Notes on a nanobody against the SAR324 cluster bacterium ester cyclase

The target is an ester cyclase from a SAR324 cluster bacterium, shown here as a sequence that may be one domain of the protein.

Target sequence: MTNSELTEKTLSLFNQANWDEWRKYVTNDATMEDMAAGIKAVGVDEVVGYVQGWKTGFPDMEGTCVNRIDAGDTLVEECTWTGTHTGNIMTPDGGTIPPTGKSVNLKNVLIYEFEGERIKSMKNYLDMMTMMSQLGLAG

Starting nanobody: QVQLVESGGGLVQAGGSLRLSCAASGITFELAAMAWYRQDPGKQRALVARILTNGITEYDDSVKGRFTISRDNAKNTVHLQMNSLKPEDTAVYYCNAIRGGVNVEYWGQGTQVTVSS

A model of the two together, with the target as the first chain:
Amino acid sequence: MTNSELTEKTLSLFNQANWDEWRKYVTNDATMEDMAAGIKAVGVDEVVGYVQGWKTGFPDMEGTCVNRIDAGDTLVEECTWTGTHTGNIMTPDGGTIPPTGKSVNLKNVLIYEFEGERIKSMKNYLDMMTMMSQLGLAG
Amino acid sequence: QVQLVESGGGLVQAGGSLRLSCAASGITFELAAMAWYRQDPGKQRALVARILTNGITEYDDSVKGRFTISRDNAKNTVHLQMNSLKPEDTAVYYCNAIRGGVNVEYWGQGTQVTVSS
């Protein structure tokens, strides 16, 4: 499985909310960083918890990869995401943002590093200002 | 490996007090929201009290004014001071930790609190 096939597979599994299969494609010590929110997930359980949090807040969220740059041990994906904010989002301090009922159309960049045929690290660069504006939470 | 270990439960007469303690290890404690839940037989666990990383607290209405949650980030402990106990407070009490944004919950083994009339 090429790195591009691997990341396309994990995107598909995210869209299906199939976490039991999704976790098999990351290493046990994988990391995920949310660069806008300042969150770092360490280990497969926390990485899965981070991605599940998006589906908790936006149960209908789906992503589509619109550009992929394969640089060998590093892969960069540009994706678009749609969803409706119908669930609670937990903030880093443990508080919640209750549902706004608003829809989003967002773009991000994911930077991947690999270990064998598994994802070792992910960095998520999301336009947080656009998301907050679409949710009616920005001034 | 994250571990949450409760202590301080037991048998107490109505009107009495207990102090529950939860020692956490294997977690970045200052980044976790900490909570106490209770479980009655055959029911889902219910929130009793929560303390966020910034010190903000939340209480179930039935315990407001009687219970106080506190945290000590230097010792990685969370406490529940339970005053003016009633027989209705009888339950198994669980320590809970969650890091917001990563959304993984950790649970202790629970400690029995029994309040007799």
């Amino acid at each position: 499985m090429t790195n591009s096939e691997l990341t396309e597979k994990t995107l598909s599994l995210f869209n299906q909310a199939n976490w039991d299969e999704w976790r098999k494609y990351v290493t046990n010590d994988a990391t995920m960083e949310d660069m806008a929110a300042g969150i770092k997930a360490v280990g497969v359980d926390e990485v899965v918890g981070y991605v599940q949090g998006w589906k908790t807040g936006f149960p209908d969220m789906e992503g589509t990869c619109v550009n992929r740059i394969d640089a060998g041990d590093t892969l960069v994906e540009e994706c678009t995401w749609t969803g409706t904010h119908t669930g609670n989002i937990m903030t880093p301090d443990g508080g919640t943002i209750p549902p706004t009922g608003k829809s989003v159309n967002l773009k991000n960049v994911l930077i991947y590093e690999f270990e064998g045929e598994r994802i070792k690290s992910m960095k998520n660069y999301l336009d947080m200002m656009t998301m907050m504006s679409q949710l009616g939470l920005a001034g | 490996q994250v571990q949450l270990v409760e202590s301080g439960g037991g048998l107490v007469q109505a009107g009495g007090s207990l102090r529950l303690s939860c020692a956490a290890s294997g977690i970045t404690f200052e980044l976790a929201a900490m909570a106490w839940y209770r479980q009655d037989p055959g029911k889902q666990r219910a929130l009793v009290a929560r303390i966020l990383t910034n010190g903000i607290t939340e209480y179930d209405d039935s315990v407001k004014g009687r219970f106080t949650i506190s945290r000590d980030n230097a010792k990685n402990t969370v406490h529940l001071q339970m005053n003016s106990l009633k027989p209705e407070d009888t339950a198994v009490y669980y320590c809970n930790a969650i890091r917001g944004g990563v959304n993984v919950e950790y649970w202790g083994q629970g400690t029995q609190v029994t309040v007799s009339s």

Every structure described here is a computer model, and every binding outcome is a prediction scored from those modelled interfaces, not a measurement.

Step 1 took the starting nanobody and made A32V in CDR1 and T53I in CDR2. Here's the takeaway for A32V with T53I: predicted binding held steady, so the current lead was still the starting design. The binder's A32 had no lasting contact with the target, and V32 found none. T53 paired backbone to backbone with the target's D93 and also rested against it, and I53 did both as well. A hydrogen bond made by the backbone can survive a change of side chain, which probably explains the small effect.

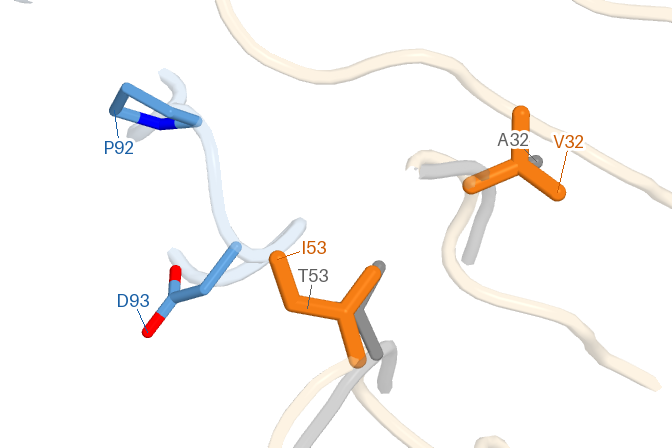
Close-up of T53I and A32V, with the old side chains gray, the new ones orange and the target's P92 and D93 blue. Each close-up shows one of several predicted models, with close polar atoms joined by dashes; only those that persist from model to model count as bonds in the text.

Step 2 paired T53H in CDR2 with G100F in CDR3. So, the T53H and G100F variant versus the current lead: it was predicted to bind far weaker, and it was dropped. T53 had its backbone pairing with the target's D93, while G100 sat close to M90, T91 and P92 without a firm contact. The model could not place the variant reliably, so its new contacts are unknown. A bulky phenylalanine may have been too large for the tight space beside G100, though histidine at 53 could share the blame.

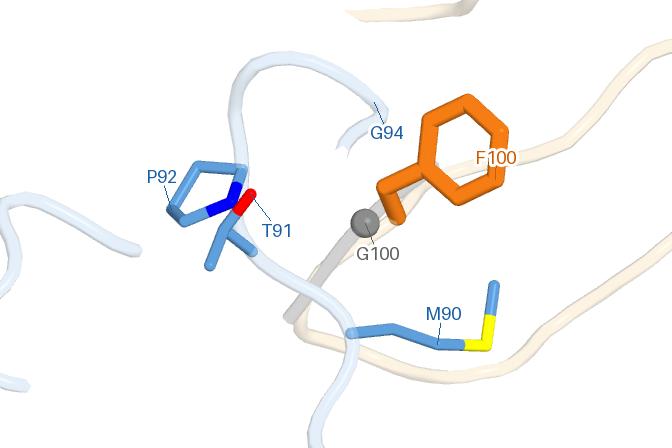
Close-up of G100F beside the target's M90, T91, P92 and G94.

Step 3 combined L52R in CDR2 with G101V in CDR3. Now, when it comes to L52R with G101V, predicted binding to the target got far worse, and the current lead was unchanged. L52 had lain against the target's G94 and G95, a contact suited to a greasy side chain. G101 was loosely near I39, Y50, M90 and T91. No trustworthy placement came out for the variant. Putting a charged arginine where leucine made a nonpolar contact is a likely problem, but valine at 101 changed too, and the two were not separated.

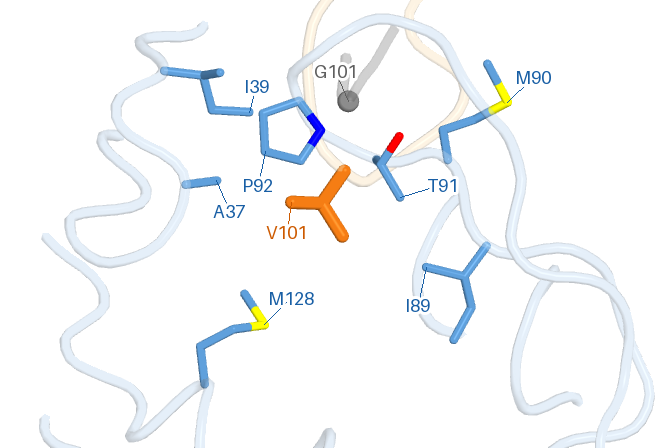
Close-up of G101V among target residues including I39, M90, T91 and P92.

Step 4 changed two CDR3 residues, G100Y and V102P. It would seem that G100Y with V102P left predicted affinity for the target much lower, so the pair was not kept. V102 packed against the target's A41 and E46 and shared a backbone-to-backbone hydrogen bond with Y50. G100 only skirted M90, T91 and P92. The variant's pose was too uncertain to read. Proline restricts the backbone and may have disturbed the pairing with Y50, while tyrosine added bulk at 100; either could have done the damage.

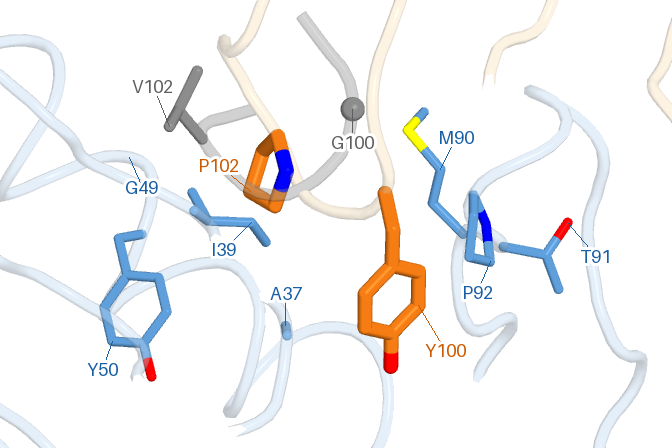
Close-up of V102P and G100Y near target residues including G49, Y50, M90 and P92.

Step 5 tried L52I in CDR2 and G100R in CDR3. With the current lead as the baseline, L52I plus G100R strongly lowered predicted affinity for the target, and the lead stood. Isoleucine is as greasy as leucine and much the same size, so L52I was a mild change against the target's G94 and G95. G100R was the more drastic one, putting a long, charged side chain where glycine has none, close to M90, T91 and P92. That makes crowding at 100 the likelier cause, though the modelled pose was too unsure to confirm it.

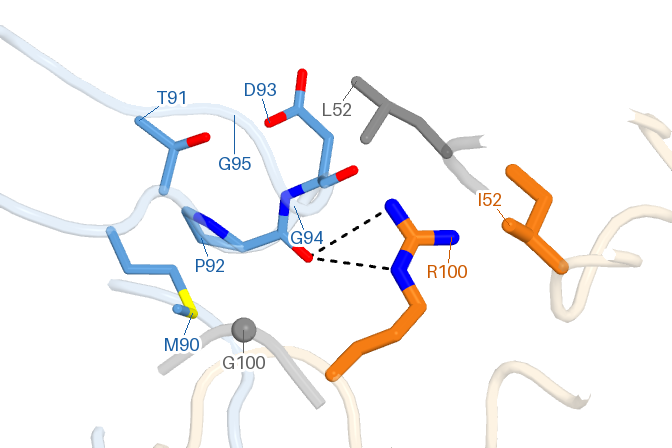
Close-up of G100R and L52I near the target's M90, T91, P92, D93, G94 and G95.

Step 6 brought together T53S in CDR2 and R99N in CDR3. The T53S and R99N variant was predicted to lose a great deal of affinity for the target, and it was set aside. The side chain of R99 formed a salt bridge with the target's E46 and a hydrogen bond to the backbone of K40. Asparagine carries no charge, so it could not have kept the salt bridge, and that loss probably hurt. T53S was the gentler swap, but its share is unknown because the variant was not placed with confidence.

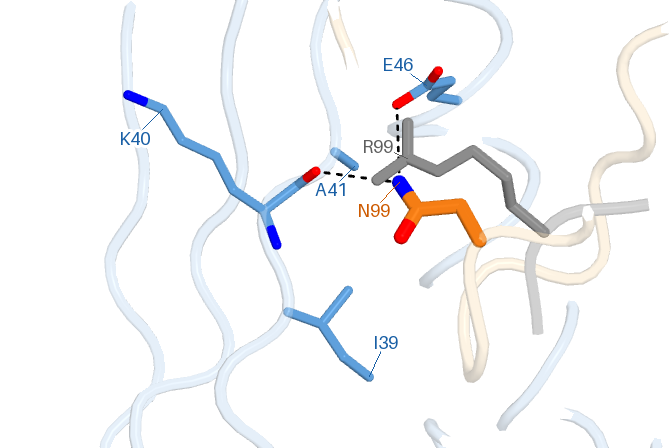
Close-up of R99N facing the target's I39, K40, A41 and E46.

Step 7 joined L31I in CDR1 to G101P in CDR3. Here's the takeaway for L31I with G101P: predicted binding deteriorated badly, and the current lead carried on. L31 lay near the target's P92 without a real hold on it, and isoleucine is a close match for leucine. G101 sat near I39, Y50, M90 and T91. Proline is far more rigid than glycine and may have forced the loop out of shape, but the uncertain model offers no contacts to check that against.

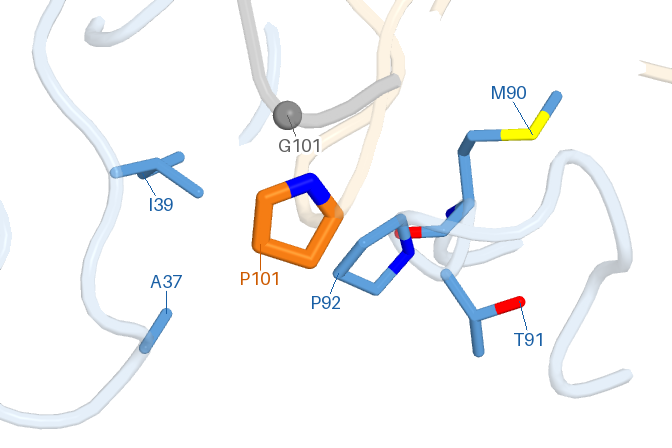
Close-up of G101P beside the target's A37, I39, M90, T91 and P92.

Step 8 made I98L and G100E, both in CDR3. So, the I98L and G100E variant versus the current lead: it was predicted to bind far weaker, and it was discarded. I98 packed against the target's M90, a greasy contact that leucine might also have made. Glutamate at 100 again put a sizeable side chain into the narrow space by M90, T91 and P92, which is the more probable trouble. With no dependable pose, that remains an inference.

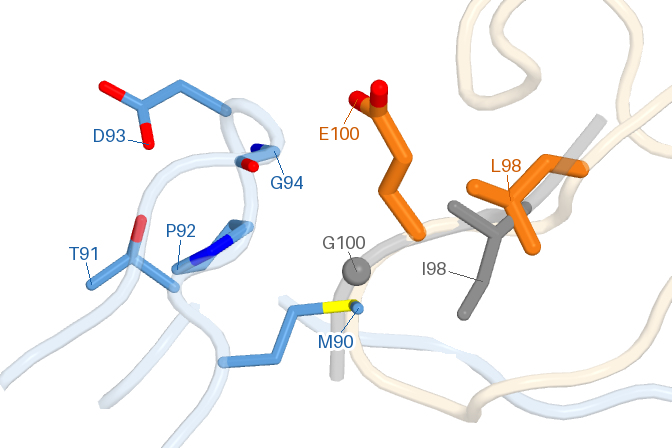
Close-up of G100E and I98L near the target's M90, T91, P92, D93 and G94.

Step 9 set N54A in CDR2 alongside G101A in CDR3. Now, when it comes to N54A with G101A, predicted binding to the target got far worse, so neither mutation was carried forward. N54 hovered near the target's D93, and G101 near I39, Y50, M90 and T91, both without firm contact. Alanine is small, and these loose contacts do not explain so large a drop. One possibility is that position 101 needs the flexibility of glycine.

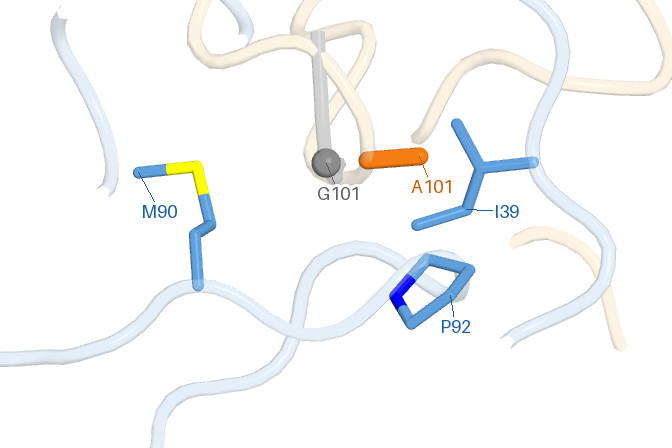
Close-up of G101A near the target's I39, M90 and P92.

Step 10 replaced two CDR3 neighbours, R99Y and G100H. It would seem that R99Y with G100H left predicted affinity for the target much lower, and the current lead held its place. Tyrosine has no positive charge to offer the target's E46, so the salt bridge made by R99 would have gone. Histidine also added a ring beside M90, T91 and P92. The model did not settle on a pose, and the two effects cannot be told apart.

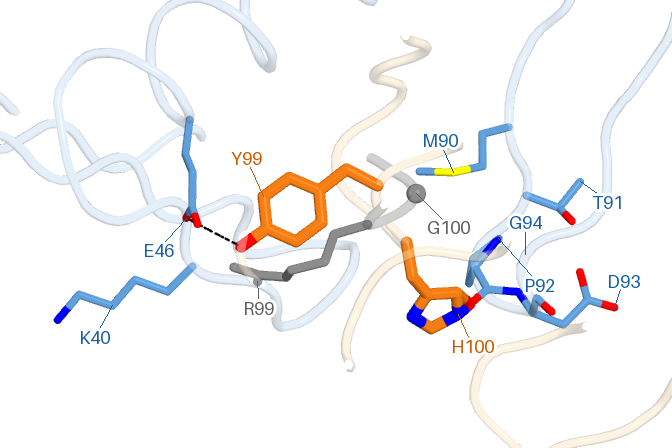
Close-up of G100H and R99Y near target residues including K40, E46, M90 and P92.

Step 11 made A32L in CDR1 and V104L in CDR3. With the current lead as the baseline, A32L plus V104L raised predicted affinity for the target, and the variant became the new lead. Position 32 touched nothing steadily on the target before or after. V104 packed against the target's E46, and L104 did the same. The listed contacts therefore do not explain the gain, and neither mutation can be given the credit.

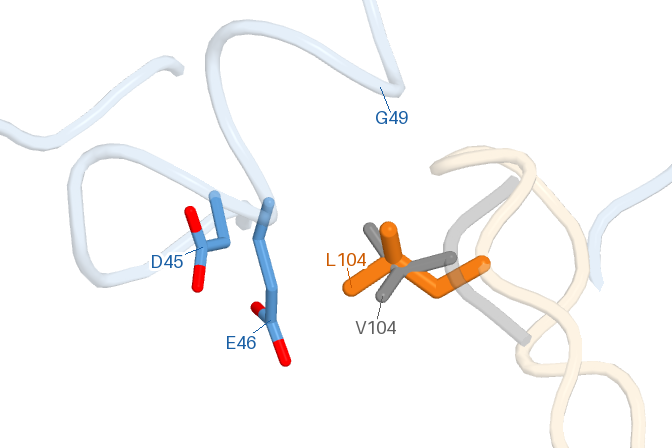
Close-up of V104L beside the target's D45, E46 and G49.

Step 12 started from that new lead, with E58D in CDR2 and L104V returning position 104 to valine. The E58D and L104V variant was predicted to keep the affinity of the current lead, which stayed in place with E58 and L104. Position 58 had no steady target contact with either acid. V104 still packed against the target's E46, and the binder's R99 now packed there as well, which may have made up for the smaller side chain.

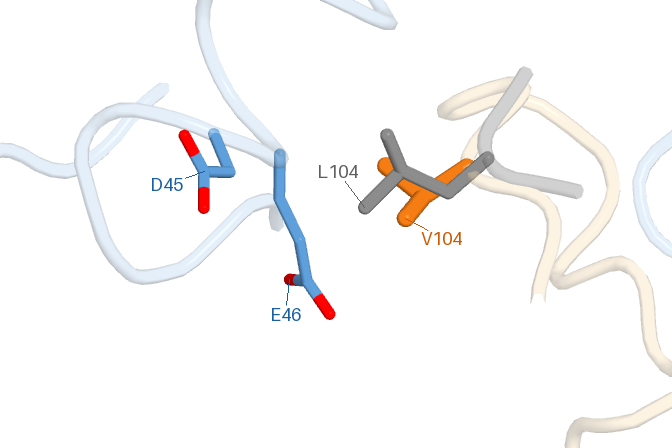
Close-up of L104V beside the target's D45 and E46.

Step 13 tested N54L in CDR2 with G101T in CDR3. Here's the takeaway for N54L with G101T: predicted binding deteriorated sharply, and the lead did not change. N54 was only loosely near the target's D93, where a greasy leucine has little to offer an acid. G101 lay close to I39, Y50, M90, T91 and P92, and threonine would have added a branched side chain there. Crowding at 101 is a reasonable guess, but the variant's pose was unreliable.

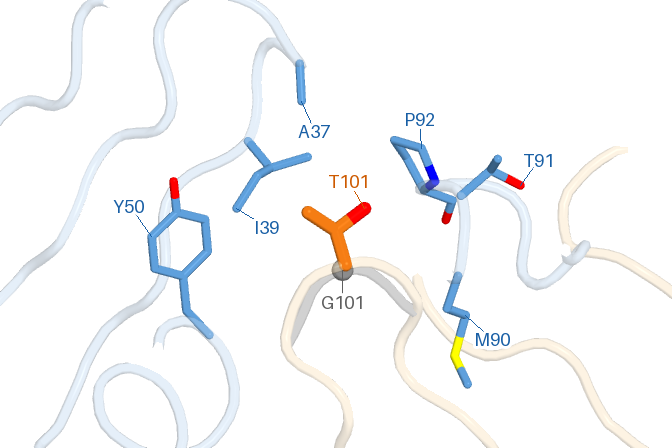
Close-up of G101T near target residues including I39, Y50, M90 and P92.

Step 14 put G101V and N103T together in CDR3. So, the G101V and N103T variant versus the current lead: it was predicted to bind far weaker, and it was rejected. The side chain of N103 made a hydrogen bond to the backbone of the target's G49 and rested on G53. Threonine is polar too, but shorter, and may not have reached as well. Valine at 101 was an equal suspect, and no confident model was available to decide between them.

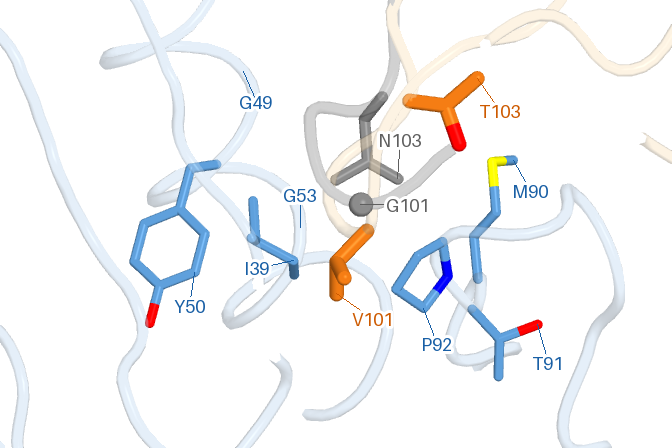
Close-up of G101V and N103T, with the variant laid onto the earlier design's pose, near target residues including G49, Y50, G53 and M90.

Step 15 made N54T in CDR2 and I98Y in CDR3. Now, when it comes to N54T with I98Y, predicted binding to the target got better, and the variant became the current lead. T54 now packed against the target's D93, which N54 had merely approached. Y98 kept the contact with M90 and added one with G94, as a larger aromatic side chain plausibly could. Both sites gained contact, so the improvement cannot be pinned on one of them.

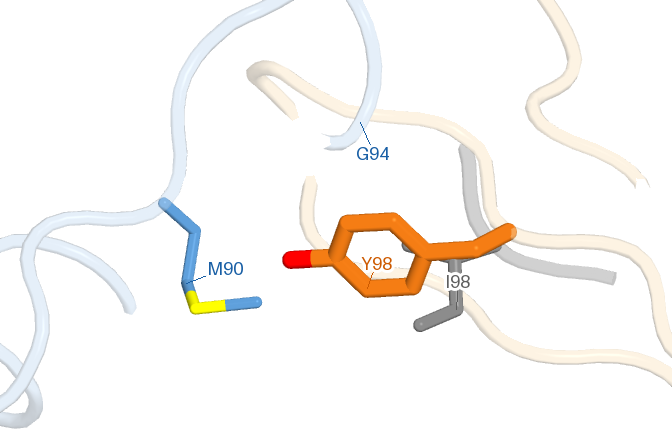
Close-up of I98Y beside the target's M90 and G94.

Step 16 made T28D in CDR1 and T53I in CDR2. It would seem that T28D with T53I left predicted affinity for the target lower, so the lead kept T28 and T53. Position 28 had no steady target contact in either form, and I53 preserved both the backbone pairing and the packing with the target's D93. What vanished was the neighbouring T54's packing on D93. That loss may account for the drop, though which mutation caused it is unclear.

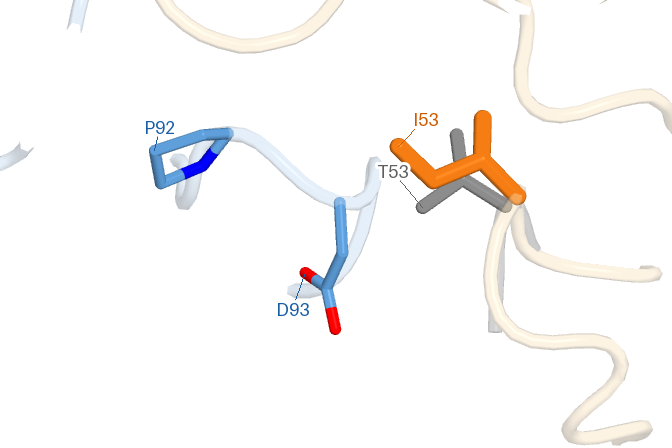
Close-up of T53I beside the target's P92 and D93.

Step 17 changed two CDR2 residues, L52V and T54D. With the current lead as the baseline, L52V plus T54D greatly lowered predicted affinity for the target, and the variant was not adopted. L52 had packed on the target's D93, G94 and G95; the shorter V52 lost G95. T54 had packed on D93, whereas D54 placed a second negative charge close to it. Repulsion between the two acids probably contributed, alongside the reduced packing at 52.

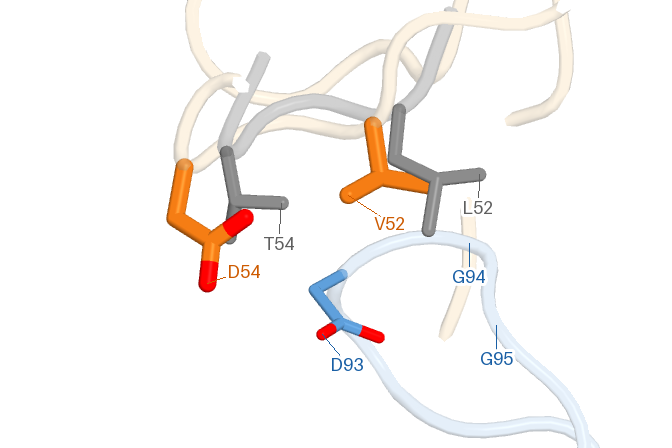
Close-up of L52V and T54D near the target's D93, G94 and G95.

The best design overall was therefore the lead from step 15, which differs from the start by A32L, N54T, I98Y and V104L. It was predicted to bind far better than the starting nanobody, with moderate confidence in its modelled interface.

Final design: QVQLVESGGGLVQAGGSLRLSCAASGITFELLAMAWYRQDPGKQRALVARILTTGITEYDDSVKGRFTISRDNAKNTVHLQMNSLKPEDTAVYYCNAYRGGVNLEYWGQGTQVTVSS

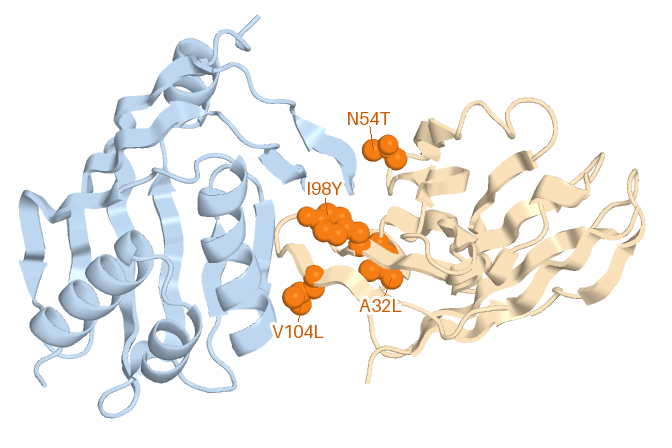
The whole final complex, with the target pale blue, the binder pale orange and the side chains that differ from the start shown as orange spheres.

Taken together, the predictions favor a binder that grips this target with CDR2 and CDR3. In CDR2, position 52 calls for a greasy side chain of leucine's size against the target's D93, G94 and G95; arginine, isoleucine and valine all appeared in much weaker variants, though always with a second mutation. Position 53 pairs through its backbone with D93, so its side chain may be less critical: isoleucine was neutral in one pair and part of a worse one in another. Position 54 suits a small, uncharged, polar threonine, and an acid facing D93 is best avoided.

In CDR3, an aromatic residue at 98 is favored for reaching M90 and G94. Position 99 should stay arginine, whose positive charge answers E46 and whose side chain also bonds to the backbone of K40. Glycines at 100 and 101 look worth keeping, since every replacement tried came with a steep predicted loss, although none was tested alone. Valine at 102 packs on A41 and E46, and proline there is a risk. Asparagine at 103 bonds to the backbone of G49. At 104, leucine or valine can pack against E46, with no clear winner between them. Leucine at 32 came along with a gain but touches nothing steadily, so its value remains open.